# Fitting a minibinder to the strands and helices of an ACT domain

The target, an ACT domain-containing protein, poses a mixed chemical problem. Its exposed strands offer backbone groups that need hydrogen-bond partners, while methionines, aromatic rings and a neighboring helix present greasy surfaces to cover. Our 63-residue minibinder meets this site with a strand and two helices. All structures and binding effects here come from computation, not measurement.

Target: MQEFNVSLADKPGELAEVASAVGENGINILGCVGMGRSSASVTMVTDDEEATAKVLKDMGRDFEANELLLTTLSNEPGALAKMATKLSDAGINIISFYIMKMEMDAADVALTTDNPEKTKEILGI

Starting binder, the first baseline: SSLFSNSSFAFVVKADLFKDQEQLIDFLDEFSEVLREASEEDDIEEMIEELQEFADDFLERIS

Folding the sequences together gives this model.
């Protein structure tokens, strides 16, 4: 899976146009809600990175794609902070953090970082 | 909406909302309690509202 950060023009309907184009090509889009600081771009996660990149390129959209790293943590106090501290101690910066699925005893989480290969080694993924 | 079925949604937190990784870690430490409480909600929209409310309150506190 990849995270796509897609530039939007300051016009109504830009998000709907991008989402419709991706969805019409049979690509599943993970709905993302939460806290972002930019109104000039959208973050989306899809299940087909090559197809998504092709659709965005064909639309003439500027975008960045980042490897989305998935892991499962226990759903207990401090688990998130422990993971983040482990990465920080190794000199890795977290760029984006995601809660993908929550269950009673576990949470499926995802992240993008500035060093995906080292992140995989540290997290054992 | 159809984007909020089962495992087809995510709650995203961008690190650039925080001044550094230490502040992000502080957020995640507090957020874990909210995640545990929110996991008890059967209604996904109410769960998202709880997560969003905490995040907004945290960002207001550090502004």
């Amino acid at each position: 899976m990849q995270e796509f950060n897609v530039s939007l023009a300051d016009k109504p309907g830009e998000l709907a146009e991008v989402a419709s184009a991706v969805g019409e090509n049979g690509i599943n889009i993970l709905g993302c809600v939460g806290m972002g600081r930019s109104s000039a771009s959208v973050t989306m996660v899809t299940d087909d990175e090559e197809a998504t990149a092709k659709v965005l390129k064909d639309m003439g959209r500027d975008f960045e794609a980042n490897e989305l790293l998935l892991t499962t943590l226990s759903n207990e106090p401090g688990a998130l902070a422990k993971m983040a501290t482990k990465l920080s101690d190794a000199g890795i910066n977290i760029i984006s953090f995601y809660i993908m699925k929550m269950e009673m005893d576990a949470a499926d989480v995802a992240l993008t970082t500035d060093n995906p290969e080292k992140t995989k080694e540290i997290l054992g993924i | 909406s159809s984007l909020f079925s089962n495992s087809s949604f995510a709650f995203v937190v961008k690190a650039d909302l925080f001044k550094d990784q230490e502040q992000l870690i502080d957020f995640l430490d507090e957020f874990s309690e909210v995640l545990r409480e929110a996991s008890e909600e059967d209604d996904i929209e109410e769960m998202i509202e709880e997560l969003q409310e905490f995040a907004d309150d945290f960002l207001e506190r550090i502004s």

## 1. A15G + I48F + D56T

Predicted binding is greatly reduced, with no reliable pose. In the baseline, binder Ala15 pairs its backbone with target Ile95, and binder Ile48 rests on target Val33. Flexible glycine may loosen the pairing, or phenylalanine may crowd the valine.

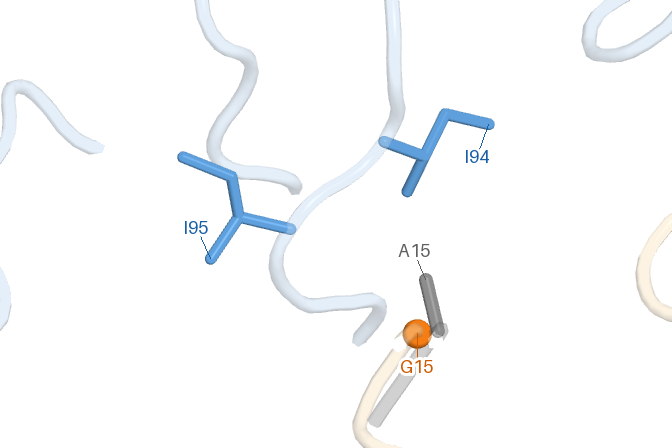
Close-up of A15G near target Ile94 and Ile95, with the old side chain gray, the new one orange and target residues blue. Throughout, dashed lines are the polar contacts of just the one model drawn; the text counts only contacts that most of the models share.

## 2. V13F + I25T + L35F

This variant is predicted to bind far worse, and its placement is uncertain. Binder Val13 pairs with target Phe97, while helix residues Ile25 and Leu35 cover target Ala81 and Leu80, respectively. Two rings may overfill these spaces, and threonine offers less nonpolar surface.

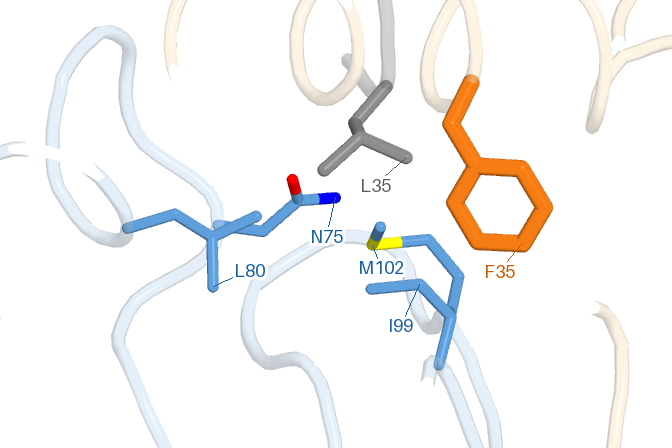
L35F beside target Leu80, Ile99 and Met102.

## 3. V12A + L17E + S32D

The mutations are predicted to destabilize the complex. Binder Ala12 still touches target Val33 and Tyr98 but lacks valine's backbone bonds, plausibly because alanine favors strands less. Binder Glu17 gives up leucine's packing on target Met35, and the pose shifts.

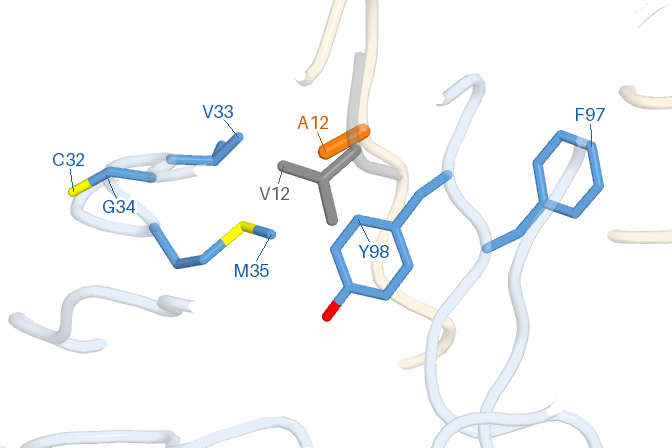
V12A among target Val33, Met35 and Tyr98.

## 4. F9D + A10K + L59E

Predicted binding falls sharply, and no dependable pose emerges. Binder Ala10 had rested on target Leu30 and Met100, and binder Leu59 on target Met35. Placing charges near these greasy groups probably carries a desolvation cost.

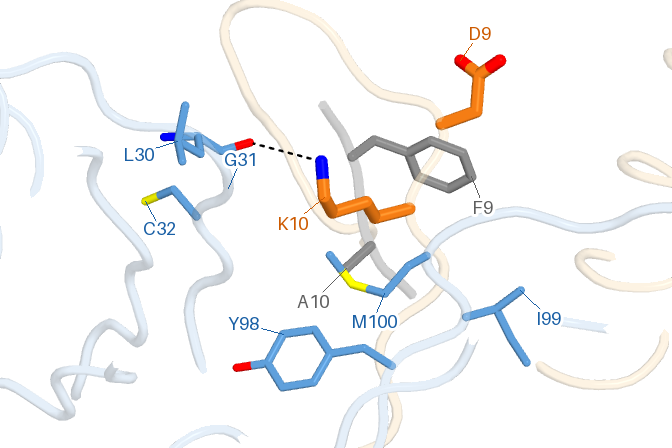
A10K and F9D near target Leu30, Gly31 and Met100.

## 5. L17I + Q52E + A55E

The variant is predicted to bind worse. Binder Ile17 and Glu55 only graze target Met35, which their predecessors packed against, and binder Ala10 loses its backbone bonds to target Gly31 and Val33. Isoleucine is as nonpolar as leucine, so shape may matter at position 17.

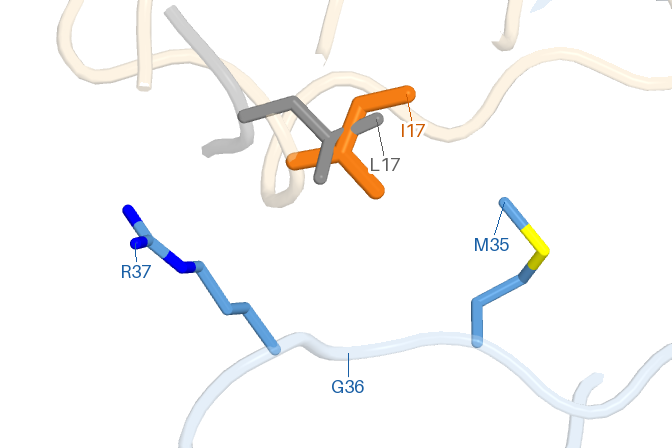
L17I next to target Met35, Gly36 and Arg37.

## 6. K14G + D16S + L17M

These mutations are predicted to destabilize the complex severely, leaving no trustworthy pose. Binder Lys14 forms a salt bridge with target Glu3 and hydrogen bonds with target Asn5, Thr43 and Ser96. Glycine cannot supply those side-chain interactions, a likely contributor to the loss.

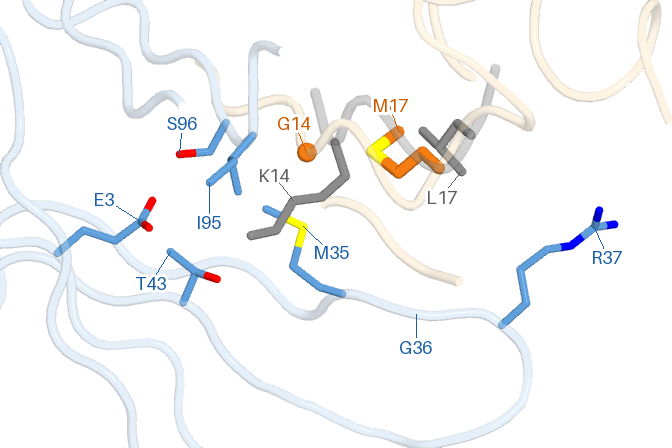
K14G and L17M with target Glu3, Met35, Arg37 and Thr43.

## 7. F9V + A10L + L35M

Predicted binding is greatly improved. Binder Val9 settles on target Gly31, Tyr98 and Met100, where phenylalanine made only glancing contact. Binder Leu10 trades alanine's backbone bonds to target Gly31 and Val33 for one to Ile99, and packs along Ile99 to Lys101. The binder's Met35 keeps leucine's partners. A better-seated strand may explain the gain, though no mutation is isolated. This becomes the baseline.

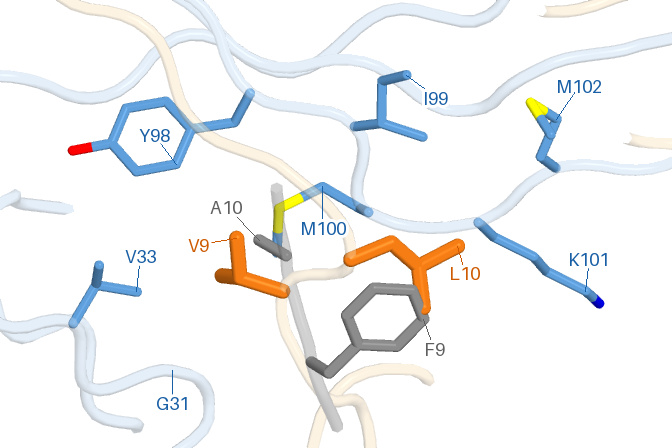
A10L and F9V against target Gly31, Tyr98, Ile99 and Met100.

## 8. L3F + S8N + S39I

Predicted binding is reduced. Binder Phe3 finds no lasting partner, and Asn8 remains peripheral. Binder Ile39 adds target Glu103 to serine's contacts with Met102 and Met104, but binder Leu28 and Ser32 lose packing on target Leu80 and Pro77, respectively. The larger residue may nudge the helix.

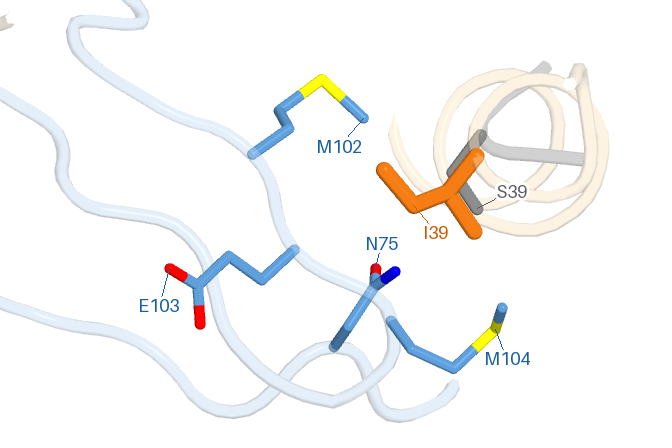
S39I near target Met102, Glu103 and Met104.

## 9. L3F + S39I

This pair is also predicted to bind worse, so the preceding loss does not require S8N. Binder Ile39 makes the same contacts, while binder Ser32 loses its hydrogen bond to target Gly78. With Phe3 again unengaged, S39I is the likelier cause.

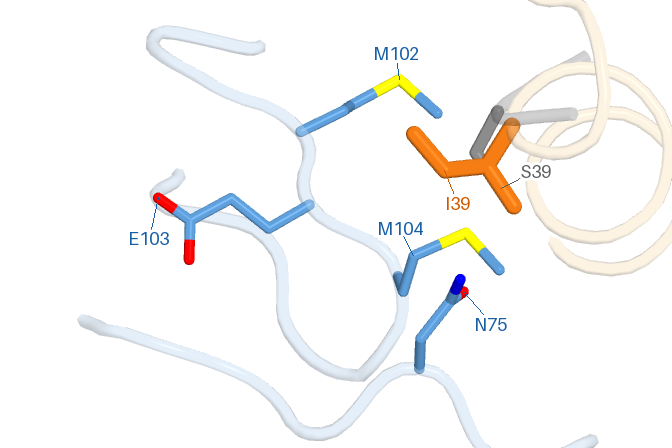
S39I with target Asn75 and Met102 to Met104.

## 10. D16E + F31L

The pair is predicted to stabilize the complex. Binder Glu16, one methylene longer than aspartate, reaches target Met35. Binder Leu31 keeps phenylalanine's contact with target Phe97 but exchanges Ile99 for Leu80. The smaller side chain may let the helices settle: binder Leu51 now meets target Ile99, and binder Ser39 hydrogen-bonds to target Asn75. Both mutations join the baseline.

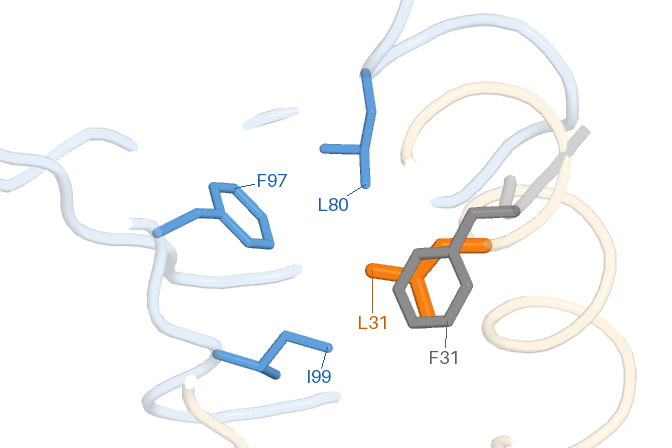
F31L among target Leu80, Phe97 and Ile99.

## 11. L3F + S8N

Predicted binding is essentially unchanged. Binder Phe3 now reaches target Leu15 and Gly34, and binder Asn8 rests on target Leu30. These added contacts bring no net benefit, so the baseline stays.

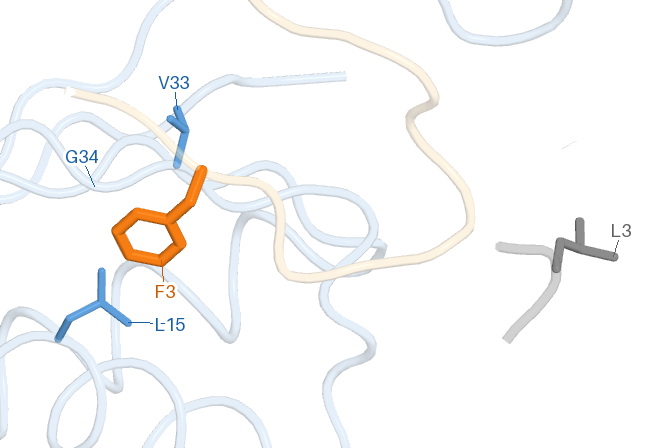
L3F near target Leu15 and Gly34, with the old binder laid onto the new pose.

## 12. L3F + S39I + I44P

The variant is predicted to bind about as well as the baseline and is not kept. Binder Ile39 exchanges serine's hydrogen bond to target Asn75 for wider packing, while Phe3 and Pro44 have no stable target contacts. Isoleucine is thus tolerated in this context, for reasons the contacts leave unclear.

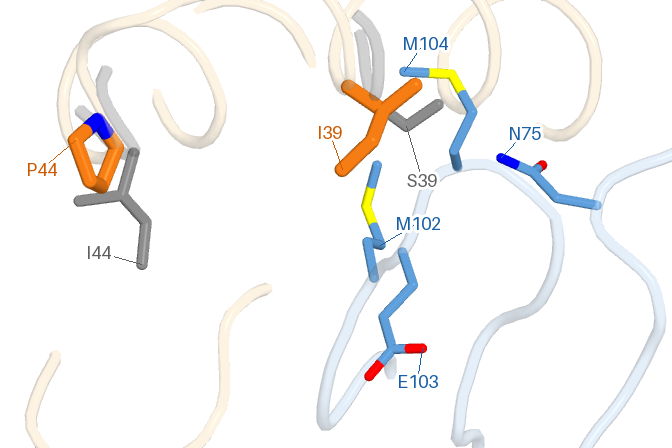
S39I and I44P, shown with target Asn75, Met102 and Met104.

## 13. F4M + K14I + L17F

Predicted binding is reduced. Binder Ile14 packs on target Val33 and Met35 but cannot replace lysine's salt bridge and hydrogen bonds. Binder Phe17 only brushes target Met35. New contacts from binder Met4 to target Met1 and Leu70 apparently fail to compensate.

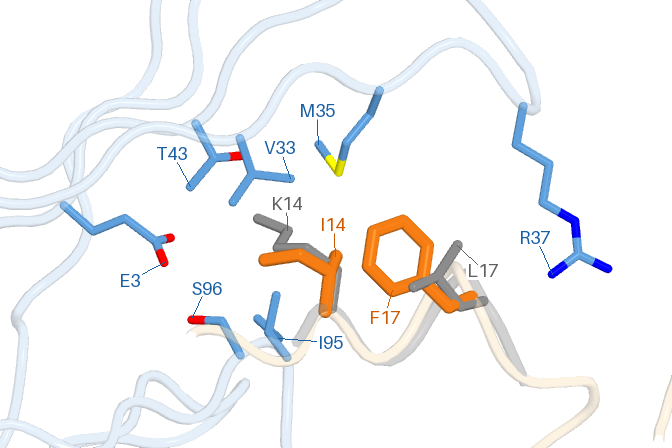
K14I and L17F near target Glu3, Val33, Met35 and Thr43.

## 14. L17Q + S32T + S39T

The mutations are predicted to destabilize the complex. Binder Gln17 loosens its hold on target Met35, while binder Thr32 and Thr39 lose serine's hydrogen bonds to target Gly78 and Asn75, respectively. Threonine retains a hydroxyl, but its extra methyl may spoil the geometry.

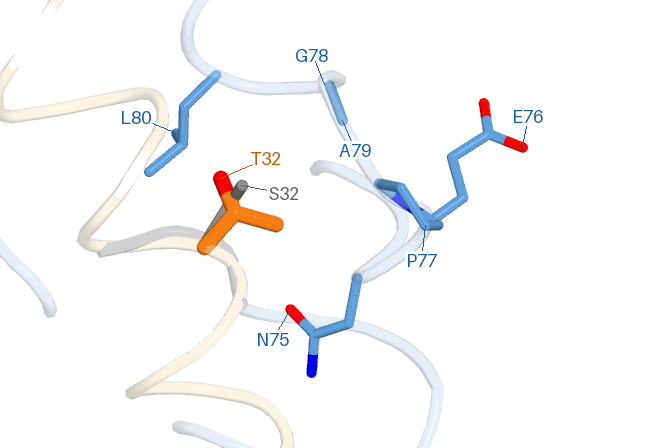
S32T facing target Pro77, Gly78 and Leu80.

## 15. F4Y + E40L

Predicted binding holds about level, and the baseline remains. Binder Tyr4, like phenylalanine, has no persistent target contact. Binder Leu40 packs on target Met104, which glutamate only skimmed, but this patch seems to offer little.

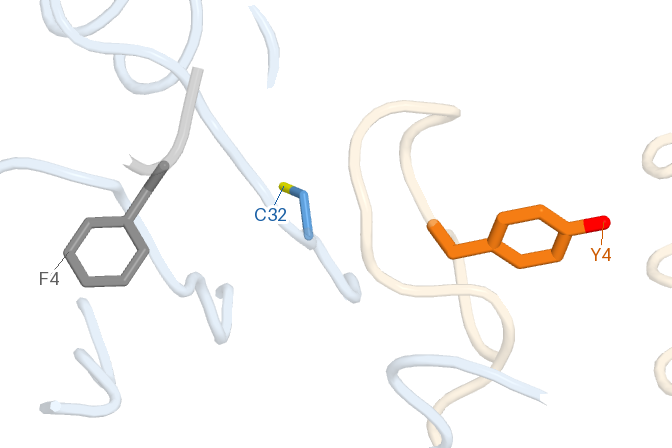
F4Y and target Cys32, with the old binder laid onto the new pose.

## 16. L10P + V12F + L51F

This variant is predicted to bind worse. Binder Pro10 has no amide hydrogen, and the backbone bond to target Ile99 disappears. Binder Phe12 touches more residues than valine but may crowd binder Lys14, which loses its salt bridge to target Glu3. Binder Phe51 keeps leucine's partners.

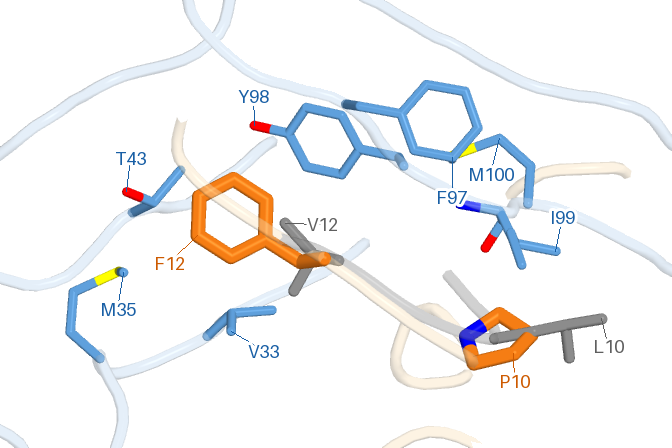
V12F and L10P among target Val33, Tyr98, Ile99 and Met100.

## 17. L3F + S8E + E50M

Predicted binding is improved, and all three mutations are kept. Binder Phe3 gains packing on target Leu15, and binder Glu8 on target Leu30, while Met50 makes no lasting contact. Similar packing brought no gain in variant 11. The difference may lie in new hydrogen bonds from binder Ser5 and Ser7 to the backbones of target Cys32 and Ile29, respectively.

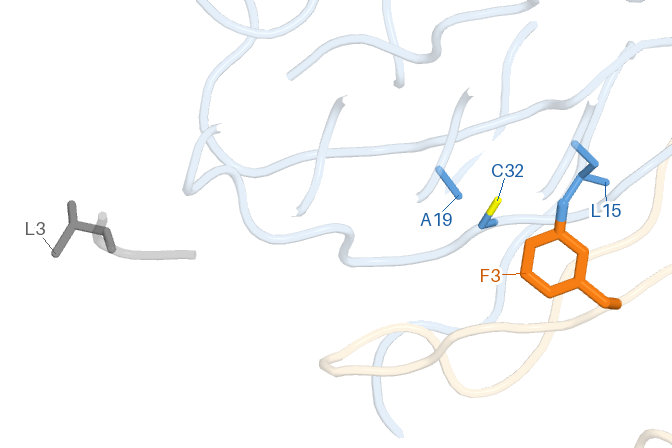
L3F near target Leu15, Ala19 and Cys32, with the old binder laid onto the new pose.

## What the target wants from a binder

Variant 17 is the best overall, combining L3F + S8E + F9V + A10L + D16E + F31L + L35M + E50M. Its interface is modelled with confidence, and it is predicted to bind far better than the starting design.

Final binder: SSFFSNSEVLFVVKAELFKDQEQLIDFLDELSEVMREASEEDDIEEMIEMLQEFADDFLERIS

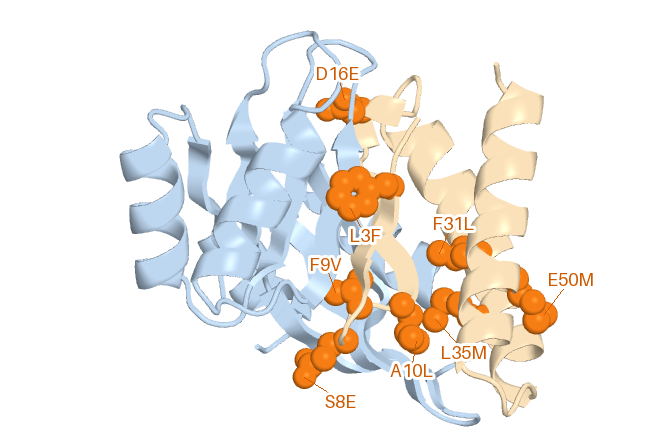
The final complex, with the target pale blue, the binder pale orange and side chains that differ from the start as orange spheres.

The predictions favor a binder whose residues 10 to 15 pair with the target backbone from Ile95 to Ile99, supported by Ser5 pairing with target Cys32. Preferred binder side chains are aliphatic at Val9, Leu10 and Val12, with Lys14 serving the polar patch around target Asn5 and Thr43. Binder Glu16 and Leu17 cover target Met35, and every replacement of Leu17 appears in a variant predicted to bind worse.

On the binder's helices, the models favor medium-sized nonpolar residues at 28, 31, 35 and 51 over target Leu80, Phe97, Ile99 and Met102. Small serines at 32 and 39 supply hydrogen bonds to target Gly78 and Asn75.

The predictions discourage glycine or proline in the pairing segment, larger rings at binder positions 12, 13 and 35, and charges at 10, 17 and 55. Because mutations came in groups, these preferences describe combinations more securely than single residues.